Researcher: The target is a DUF2794 domain-containing protein from Maricaulis: MQSLSPFAKRKPDPVMWNRRELDAILRVYGRFVAQGEWKDYAIDGLRTEAVFSIFRRASEVPMFTVVKTPADTNRQGQYKVIAMSGQILKRGNDLTQVMKVFEKKKFQVID

The starting nanobody, numbered sequentially along its chain, is: QVQLVESGGGLVQAGGSLRLSCAASGRTSSLLTMGWFRQAQGKEREFVATIFLDVDAAYYTNSVKGRFTISRDDATNTVYLQMNSLKPEDTAIYYCAAQGFGGSIRMGKPESYAYWGQGTQVTVSS

A model of the two together, with the target as the first chain:
């Protein structure tokens, strides 16, 4: 197959969240926003991963990130939740199950 | 391929209320959020409120919390901003804005919003 014209040449597509993945994240995220715990978000599609960043306040440092790295599917799983410290709190290939890390009692207390 | 049309602006006395509407048309299934920014004369656009279209989640800038409520009507593809207890500092052009699923998205950054309305003036007199 001949390539498109140089002007129409495609860059590699970033890793993106799909609609079902965002729905799974947002169902959990929305509960904490309604409780006043989480104040801001960022969504990034990068070369090797998609990132959903969770902020307790309007700051430059996320409290948690939810990350999809498709290259890790056959290793410890493509989805993970990372705390501000860099600690991986949960990982796996089932995003709904990974998001259940936020159902632990330590995440349900409102200040 | 999405068009946003605001309505409902006007002149109101301090302490009064207004309800802004934003009707979306076109490929609205591609949208993640709809929300509002405002721009006072001589100032940068600032975030006011946003709502996710697929889940029950809404977010507000601190200065409007408790006074403004964002809501949606899925049947008409319309988002509303109910503005109560209006203050003169709320005077601005209010813009409806929407984000899709692609790229880098930040709630309060105008550059992350792909679609914008033409704006509607809100003037709050003292």
């Amino acid at each position: 197959m001949q390539s498109l014209s140089p002007f129409a040449k495609r860059k590699p597509d970033p890793v993106m969240w799909n609609r079902r993945e965002l729905d799974a994240i947002l169902r959990v995220y929305g509960r904490f926003v309604a409780q006043g715990e989480w104040k801001d978000y960022a969504i990034d599609g990068l070369r090797t991963e998609a990132v959903f960043s969770i902020f307790r306040r309007a700051s430059e440092v996320p409290m948690f990130t939810v990350v999809k790295t498709p290259a890790d599917t056959n290793r410890q799983g493509q989805y993970k939740v990372i705390a501000m410290s860099g600690q991986i709190l949960k990982r796996g290939n089932d995003l709904t199950q990974v998001m259940k890390v936020f159902e632990k009692k330590k995440f349900q207390v409102i200040d | 391929q999405v068009q946003l049309v605001e309505s409902g602006g006007g002149l109101v006395q301090a302490g009064g209320s207004l309800r802004l509407s934003c009707a979306a048309s076109g490929r609205t299934s591609s949208l993640l959020t709809m929300g509002w920014f405002r721009q006072a004369q001589g100032k940068e656009r600032e975030f006011v409120a946003t709502i996710f279209l697929d889940v029950d989640a809404a977010y507000y800038t601190n200065s409007v919390k408790g006074r403004f409520t964002i809501s949606r009507d899925d049947a008409t593809n319309t988002v509303y901003l109910q503005m109560n207890s209006l203050k003169p500092e709320d005077t601005a052009i209010y813009y409806c804005a929407a984000q899709g699923f692609g790229g880098s998205i930040r709630m309060g950054k105008p550059e992350s919003y792909a679609y914008w309305g033409q704006g509607t003036q809100v003037t709050v007199s003292s």

Modeller: All structures and effects on binding here are computed predictions, not measurements.

Researcher: How is the favourability of binding affected by mutating the binder's threonine 33 to alanine and glutamine 99 to asparagine?

Modeller: It is predicted to fall sharply, so the starting design remains the current lead. Both residues originally only graze target Tyr41, and the variant cannot be placed reliably, so the contacts don't explain the drop.

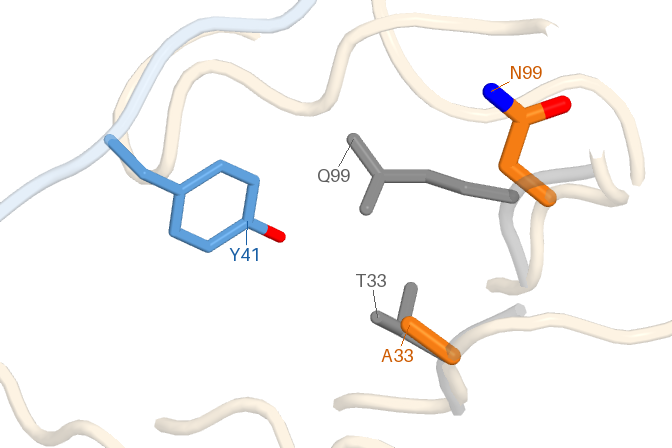
Threonine 33 to alanine and glutamine 99 to asparagine, overlaid on the earlier pose near target Tyr41, with old side chains gray, new ones orange and target residues blue. Each close-up shows one of several predicted models, with close polar atoms joined by dashes; a bond that most other predictions lack is treated as absent in the text.

Researcher: Suppose we introduce serine 30 to arginine, leucine 32 to tyrosine, threonine 50 to tyrosine and phenylalanine 101 to valine. What happens?

Modeller: Predicted binding decreases greatly, leaving no dependable pose. In the lead, binder Phe101 rests against target Arg19 and Leu22, while the other three make little or no contact. Two added tyrosine rings may crowd the interface.

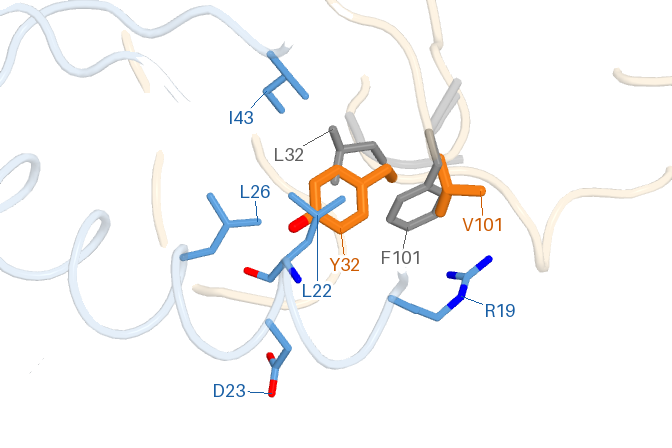
Leucine 32 to tyrosine and phenylalanine 101 to valine, overlaid on the earlier pose near target Arg19, Leu22 and Ile43.

Researcher: Does binding survive serine 29 to arginine and phenylalanine 52 to asparagine intact?

Modeller: No, it is predicted to weaken severely, and the placement becomes uncertain. Binder Phe52 covers target Leu26 and Tyr41, a greasy patch that probably suits small, polar asparagine poorly. Binder Ser29 has a backbone hydrogen bond to target Arg19, which an arginine might repel.

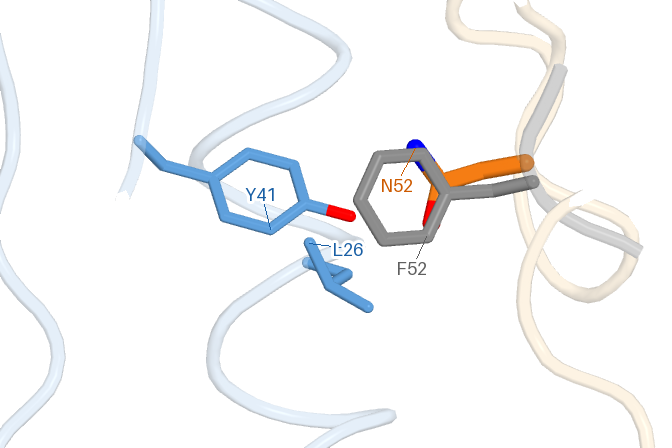
Phenylalanine 52 to asparagine, beside target Leu26 and Tyr41.

Researcher: Is a variant with serine 29 to glutamate, phenylalanine 52 to isoleucine, isoleucine 105 to methionine and arginine 106 to lysine worse than the current lead?

Modeller: Yes, it is predicted to be worse, with no settled pose. Binder Arg106 forms a salt bridge with target Asp40, lies against target Ala42 and Phe55, and hydrogen-bonds to the backbone of target Ser59. Lysine keeps the charge but may not reproduce that network, and the ring at binder position 52 is also gone.

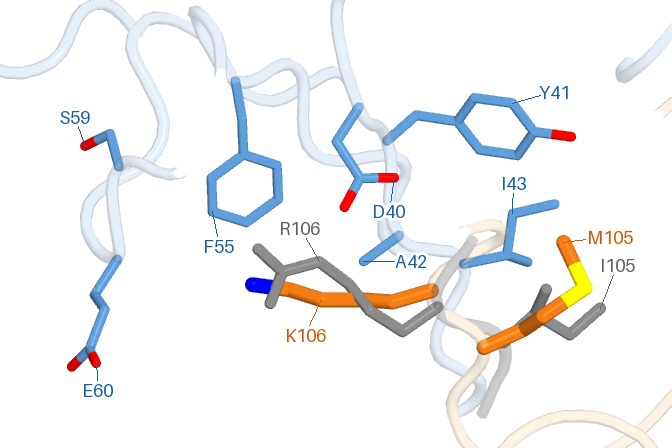
Arginine 106 to lysine and isoleucine 105 to methionine, near target Asp40, Ile43 and Phe55.

Researcher: How do leucine 32 to phenylalanine, phenylalanine 52 to tyrosine, valine 55 to isoleucine and glycine 102 to leucine affect favourability?

Modeller: It goes down in the prediction. All four add bulk, two where the binder already meets target Leu26. Crowding is plausible, but there is no trustworthy structure to check.

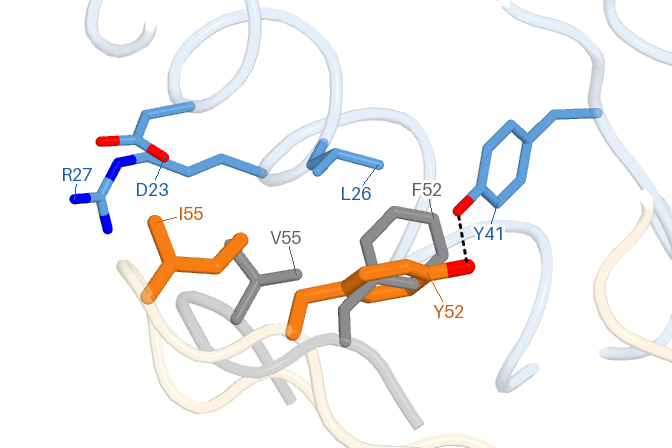
Phenylalanine 52 to tyrosine and valine 55 to isoleucine, near target Leu26 and Tyr41.

Researcher: What happens with phenylalanine 101 to arginine, isoleucine 105 to glutamine and methionine 107 to glycine?

Modeller: Predicted binding stays about level, and the lead is unchanged. Binder Arg101 gives up packing and sits near the like-charged target Arg19. However, Gln105 keeps the packing and backbone pairing with target Ile43, and Gly107 makes backbone hydrogen bonds to target Asp40 and Tyr41, which may compensate.

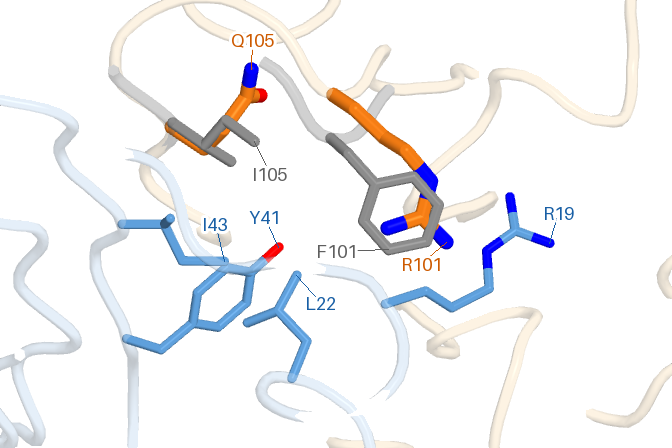
Isoleucine 105 to glutamine and phenylalanine 101 to arginine, near target Arg19, Leu22 and Ile43.

Researcher: Does binding survive threonine 50 to methionine, isoleucine 105 to tryptophan, arginine 106 to leucine and methionine 107 to histidine?

Modeller: No, modelled binding weakens greatly, and no clear pose emerges. Three mutations alter the CDR3 stretch that grips the target strand from Asp40 to Ile43, and leucine cannot supply arginine's salt bridge. That grip may be disrupted.

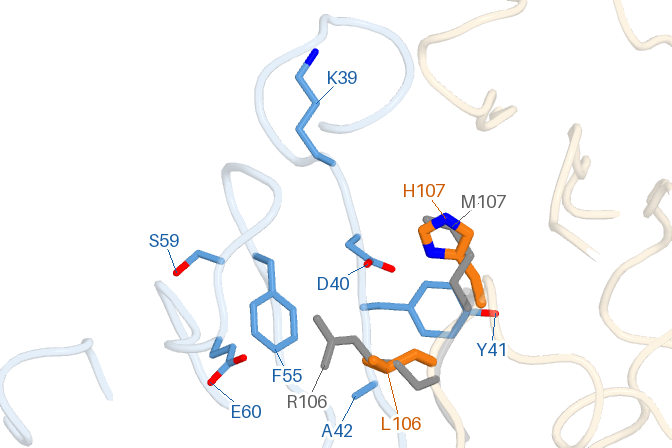
Arginine 106 to leucine and methionine 107 to histidine, near target Asp40, Tyr41 and Phe55.

Researcher: Is the variant with alanine 57 to valine, tyrosine 59 to threonine, glycine 103 to aspartate and glycine 108 to lysine worse?

Modeller: No, it is predicted to bind better and becomes the current lead. Binder Val57 reaches target Leu26, Tyr29 and Gly30, where alanine had no steady contact. Asp103 pairs backbones with target Gly45, and Lys108 leans on target Asp40. These gains apparently outweigh the packing lost with binder Tyr59. Binder Arg106 also switches its salt bridge to target Asp44.

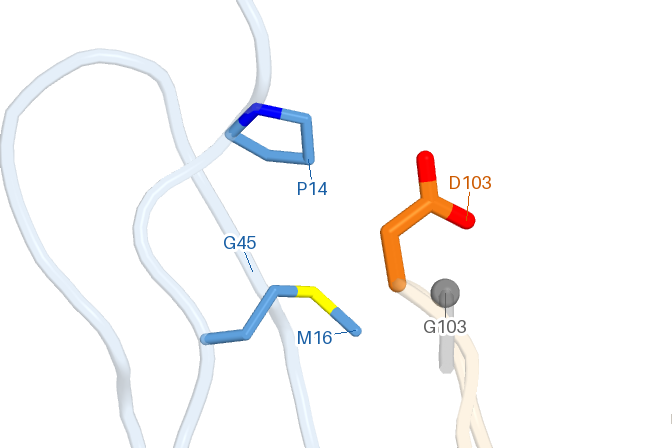
Glycine 103 to aspartate, near target Pro14, Met16 and Gly45.

Researcher: How does favourability respond to threonine 33 to serine, aspartate 54 to serine and serine 104 to tyrosine?

Modeller: It is computed to go down, so these are dropped. Binder position 54 trades a salt bridge with target Arg19 for a hydrogen bond to target Asp23, position 33 loses its light touch on target Tyr41, and Tyr104 adds little. Yet binder Arg106 swaps target Asp44 for bridges to Asp40 and Glu60, so the contacts explain this only partly.

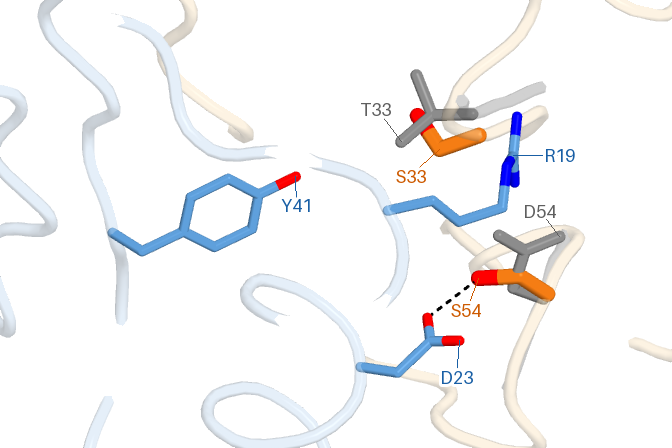
Aspartate 54 to serine and threonine 33 to serine, near target Arg19, Asp23 and Tyr41.

Researcher: Say we introduce valine 55 to leucine and serine 104 to aspartate. What happens?

Modeller: Predicted binding roughly stays put, and neither is kept. Binder Leu55 extends its packing to target Arg27, while Asp104 puts a negative charge near target Asp44. The two may cancel, or neither may matter much.

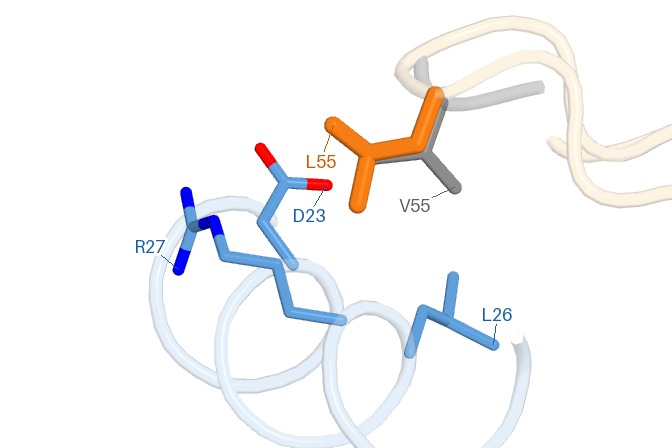
Valine 55 to leucine, beside target Asp23, Leu26 and Arg27.

Researcher: Does binding survive phenylalanine 52 to arginine, valine 57 to threonine, glycine 102 to isoleucine and serine 104 to tyrosine?

Modeller: No, it is expected to weaken drastically, with no convincing placement. Binder Phe52 and Val57 both cover target Leu26, so charged or polar replacements probably spoil that hydrophobic cluster, though the CDR3 mutations could contribute.

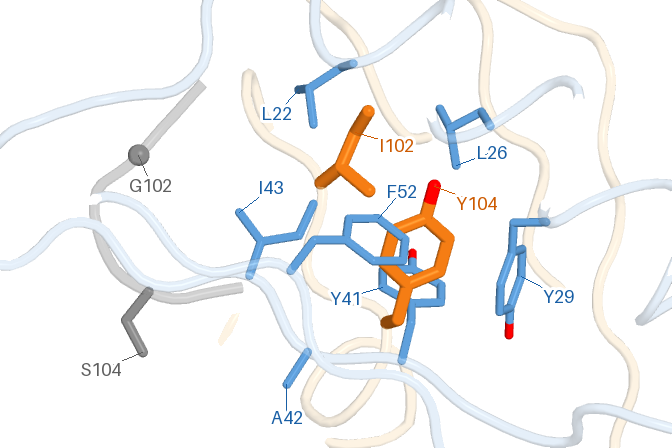
Serine 104 to tyrosine and glycine 102 to isoleucine, overlaid on the earlier pose near target Leu22, Tyr41 and Ile43.

Researcher: Is the variant with valine 57 to alanine and serine 104 to glycine worse than the current lead?

Modeller: Yes, predicted binding is worse. Binder Ala57 loses target Leu26 and Tyr29 and only brushes Gly30, suggesting that valine's bulk matters. CDR3 changes too: Gly104 pairs backbones with target Ile43, while binder Asp103 approaches the like-charged target Asp44.

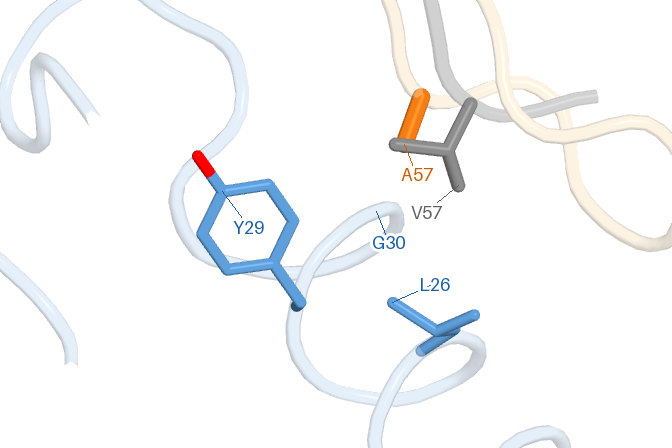
Valine 57 to alanine, beside target Leu26, Tyr29 and Gly30.

Researcher: How is favourability affected by valine 55 to leucine, glycine 100 to arginine and isoleucine 105 to phenylalanine?

Modeller: It goes up in the prediction, making this the current lead. Binder Phe105 keeps its hold on target Ile43 and adds packing against the aromatic Tyr41. Leu55 again reaches target Arg27, Arg100 has no steady partner, and Arg106 returns to target Asp40 and Phe55. Leu55 brought no net gain in its earlier round, so Phe105 is a plausible contributor, but it isn't isolated.

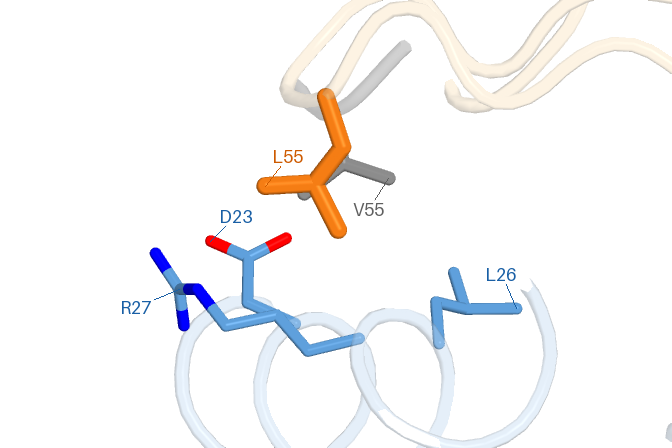
Valine 55 to leucine, with target Asp23, Leu26 and Arg27.

Researcher: What happens if we introduce leucine 31 to glutamate, aspartate 103 to glutamate and phenylalanine 105 to histidine?

Modeller: Computed binding decreases steeply, and the pose is unreliable. Binder Leu31 and Asp103 only skim the target in the lead, so one suspect is the more polar histidine facing target Tyr41 and Ile43. Glutamine was tolerated there earlier, though, so polarity alone can't explain it.

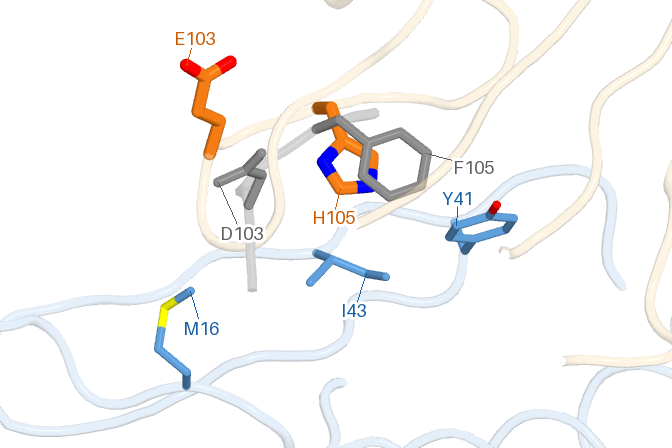
Phenylalanine 105 to histidine and aspartate 103 to glutamate, near target Met16, Tyr41 and Ile43.

Researcher: Does binding survive aspartate 54 to phenylalanine and lysine 108 to threonine intact?

Modeller: Yes, and it is predicted to improve, so this becomes the current lead. Binder Phe54 gives up the salt bridge to target Arg19, but removes a like charge beside target Asp23 and spreads across both residues and Leu26. Serine also removed that charge, in a variant that fared worse, so the ring's packing may be what counts. Binder Thr108 adds a hydrogen bond to target Asp40, and binder Asn62 gains one to target Lys39, so credit may be shared.

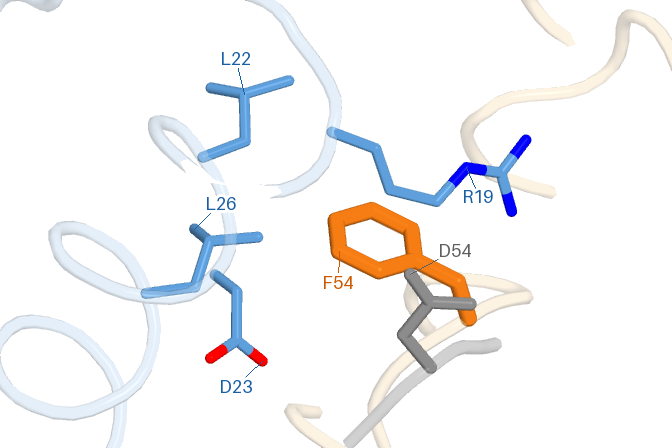
Aspartate 54 to phenylalanine, beside target Arg19, Leu22, Asp23 and Leu26.

Researcher: Is the variant with valine 57 to leucine and arginine 106 to methionine worse?

Modeller: Yes, far worse by prediction. Binder Met106 keeps the packing but loses the salt bridge to target Asp40 and the hydrogen bond to target Ser59, suggesting that arginine's charged tip matters. Binder Leu57 also loses target Tyr29, so either mutation could be responsible.

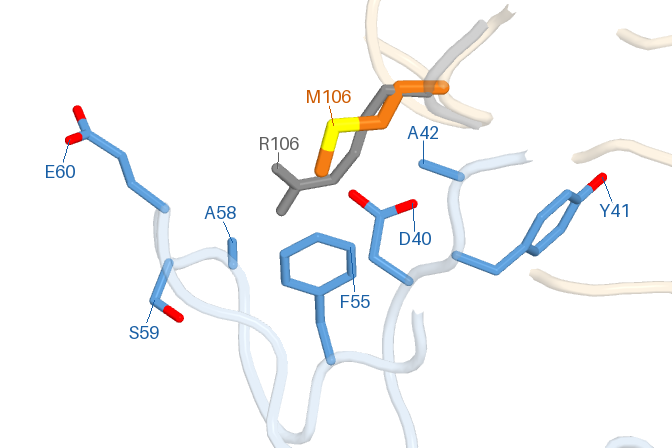
Arginine 106 to methionine, near target Asp40, Ala42, Phe55 and Ser59.

Researcher: How do phenylalanine 52 to tryptophan and threonine 108 to asparagine affect favourability?

Modeller: It is predicted to drop a long way. Binder Asn108 keeps threonine's contacts with target Asp40, which points toward Trp52. That larger ring leaves target Tyr41 for Leu22 and Asp23, while binder Phe54 loses target Leu26 and binder Phe101 loses target Arg19. It seems to displace its neighbours.

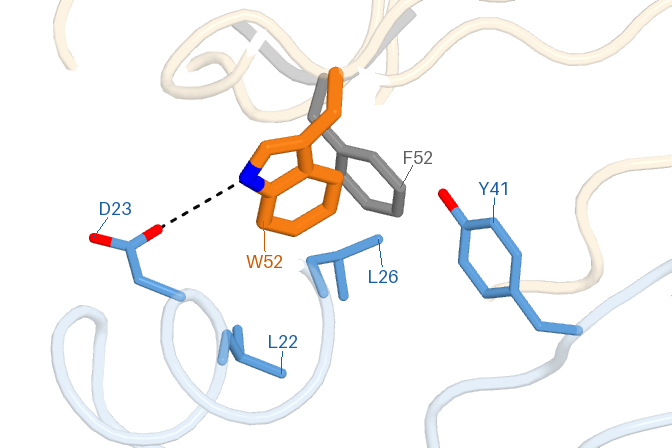
Phenylalanine 52 to tryptophan, near target Leu22, Asp23, Leu26 and Tyr41.

Researcher: Which design is best overall?

Modeller: The round 15 lead, which also carries the mutations from rounds 8 and 13, is predicted to bind far better than the start: QVQLVESGGGLVQAGGSLRLSCAASGRTSSLLTMGWFRQAQGKEREFVATIFLFLDVATYTNSVKGRFTISRDDATNTVYLQMNSLKPEDTAIYYCAAQRFGDSFRMTKPESYAYWGQGTQVTVSS

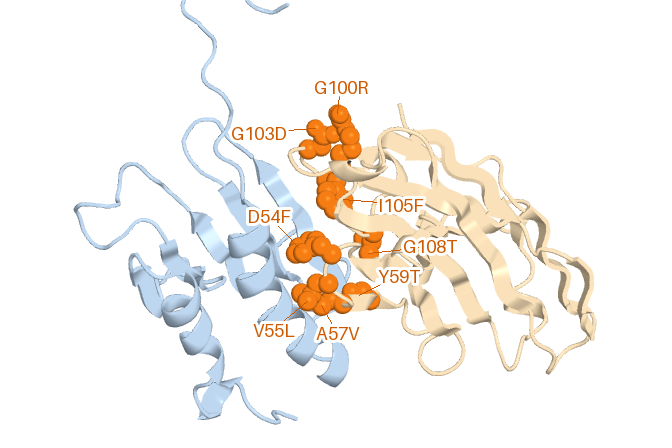
The final complex, with the target pale blue, the binder pale orange and side chains that differ from the start as orange spheres.

Researcher: What does this target want from a binder?

Modeller: The predictions favour two grips, though mutations always came in groups, so individual preferences are inferred. One is a hydrophobic CDR2 cluster on the target helix around Leu26: phenylalanines at binder positions 52 and 54, leucine at 55 and valine at 57.

The other is CDR3 pairing its backbone with the target strand at Tyr41 and Ile43. Here the predictions favour phenylalanine at binder position 105, arginine at 106 for the acidic surface, and a small hydrogen-bonding residue such as threonine at 108. Binder positions 101 and 107 appear more forgiving.

They argue against replacing binder Phe52, Val57 or Arg106, even with similar residues, since every variant that did so fared worse. Extra bulk seems to help where it reaches more of the target without pushing neighbouring side chains off their contacts.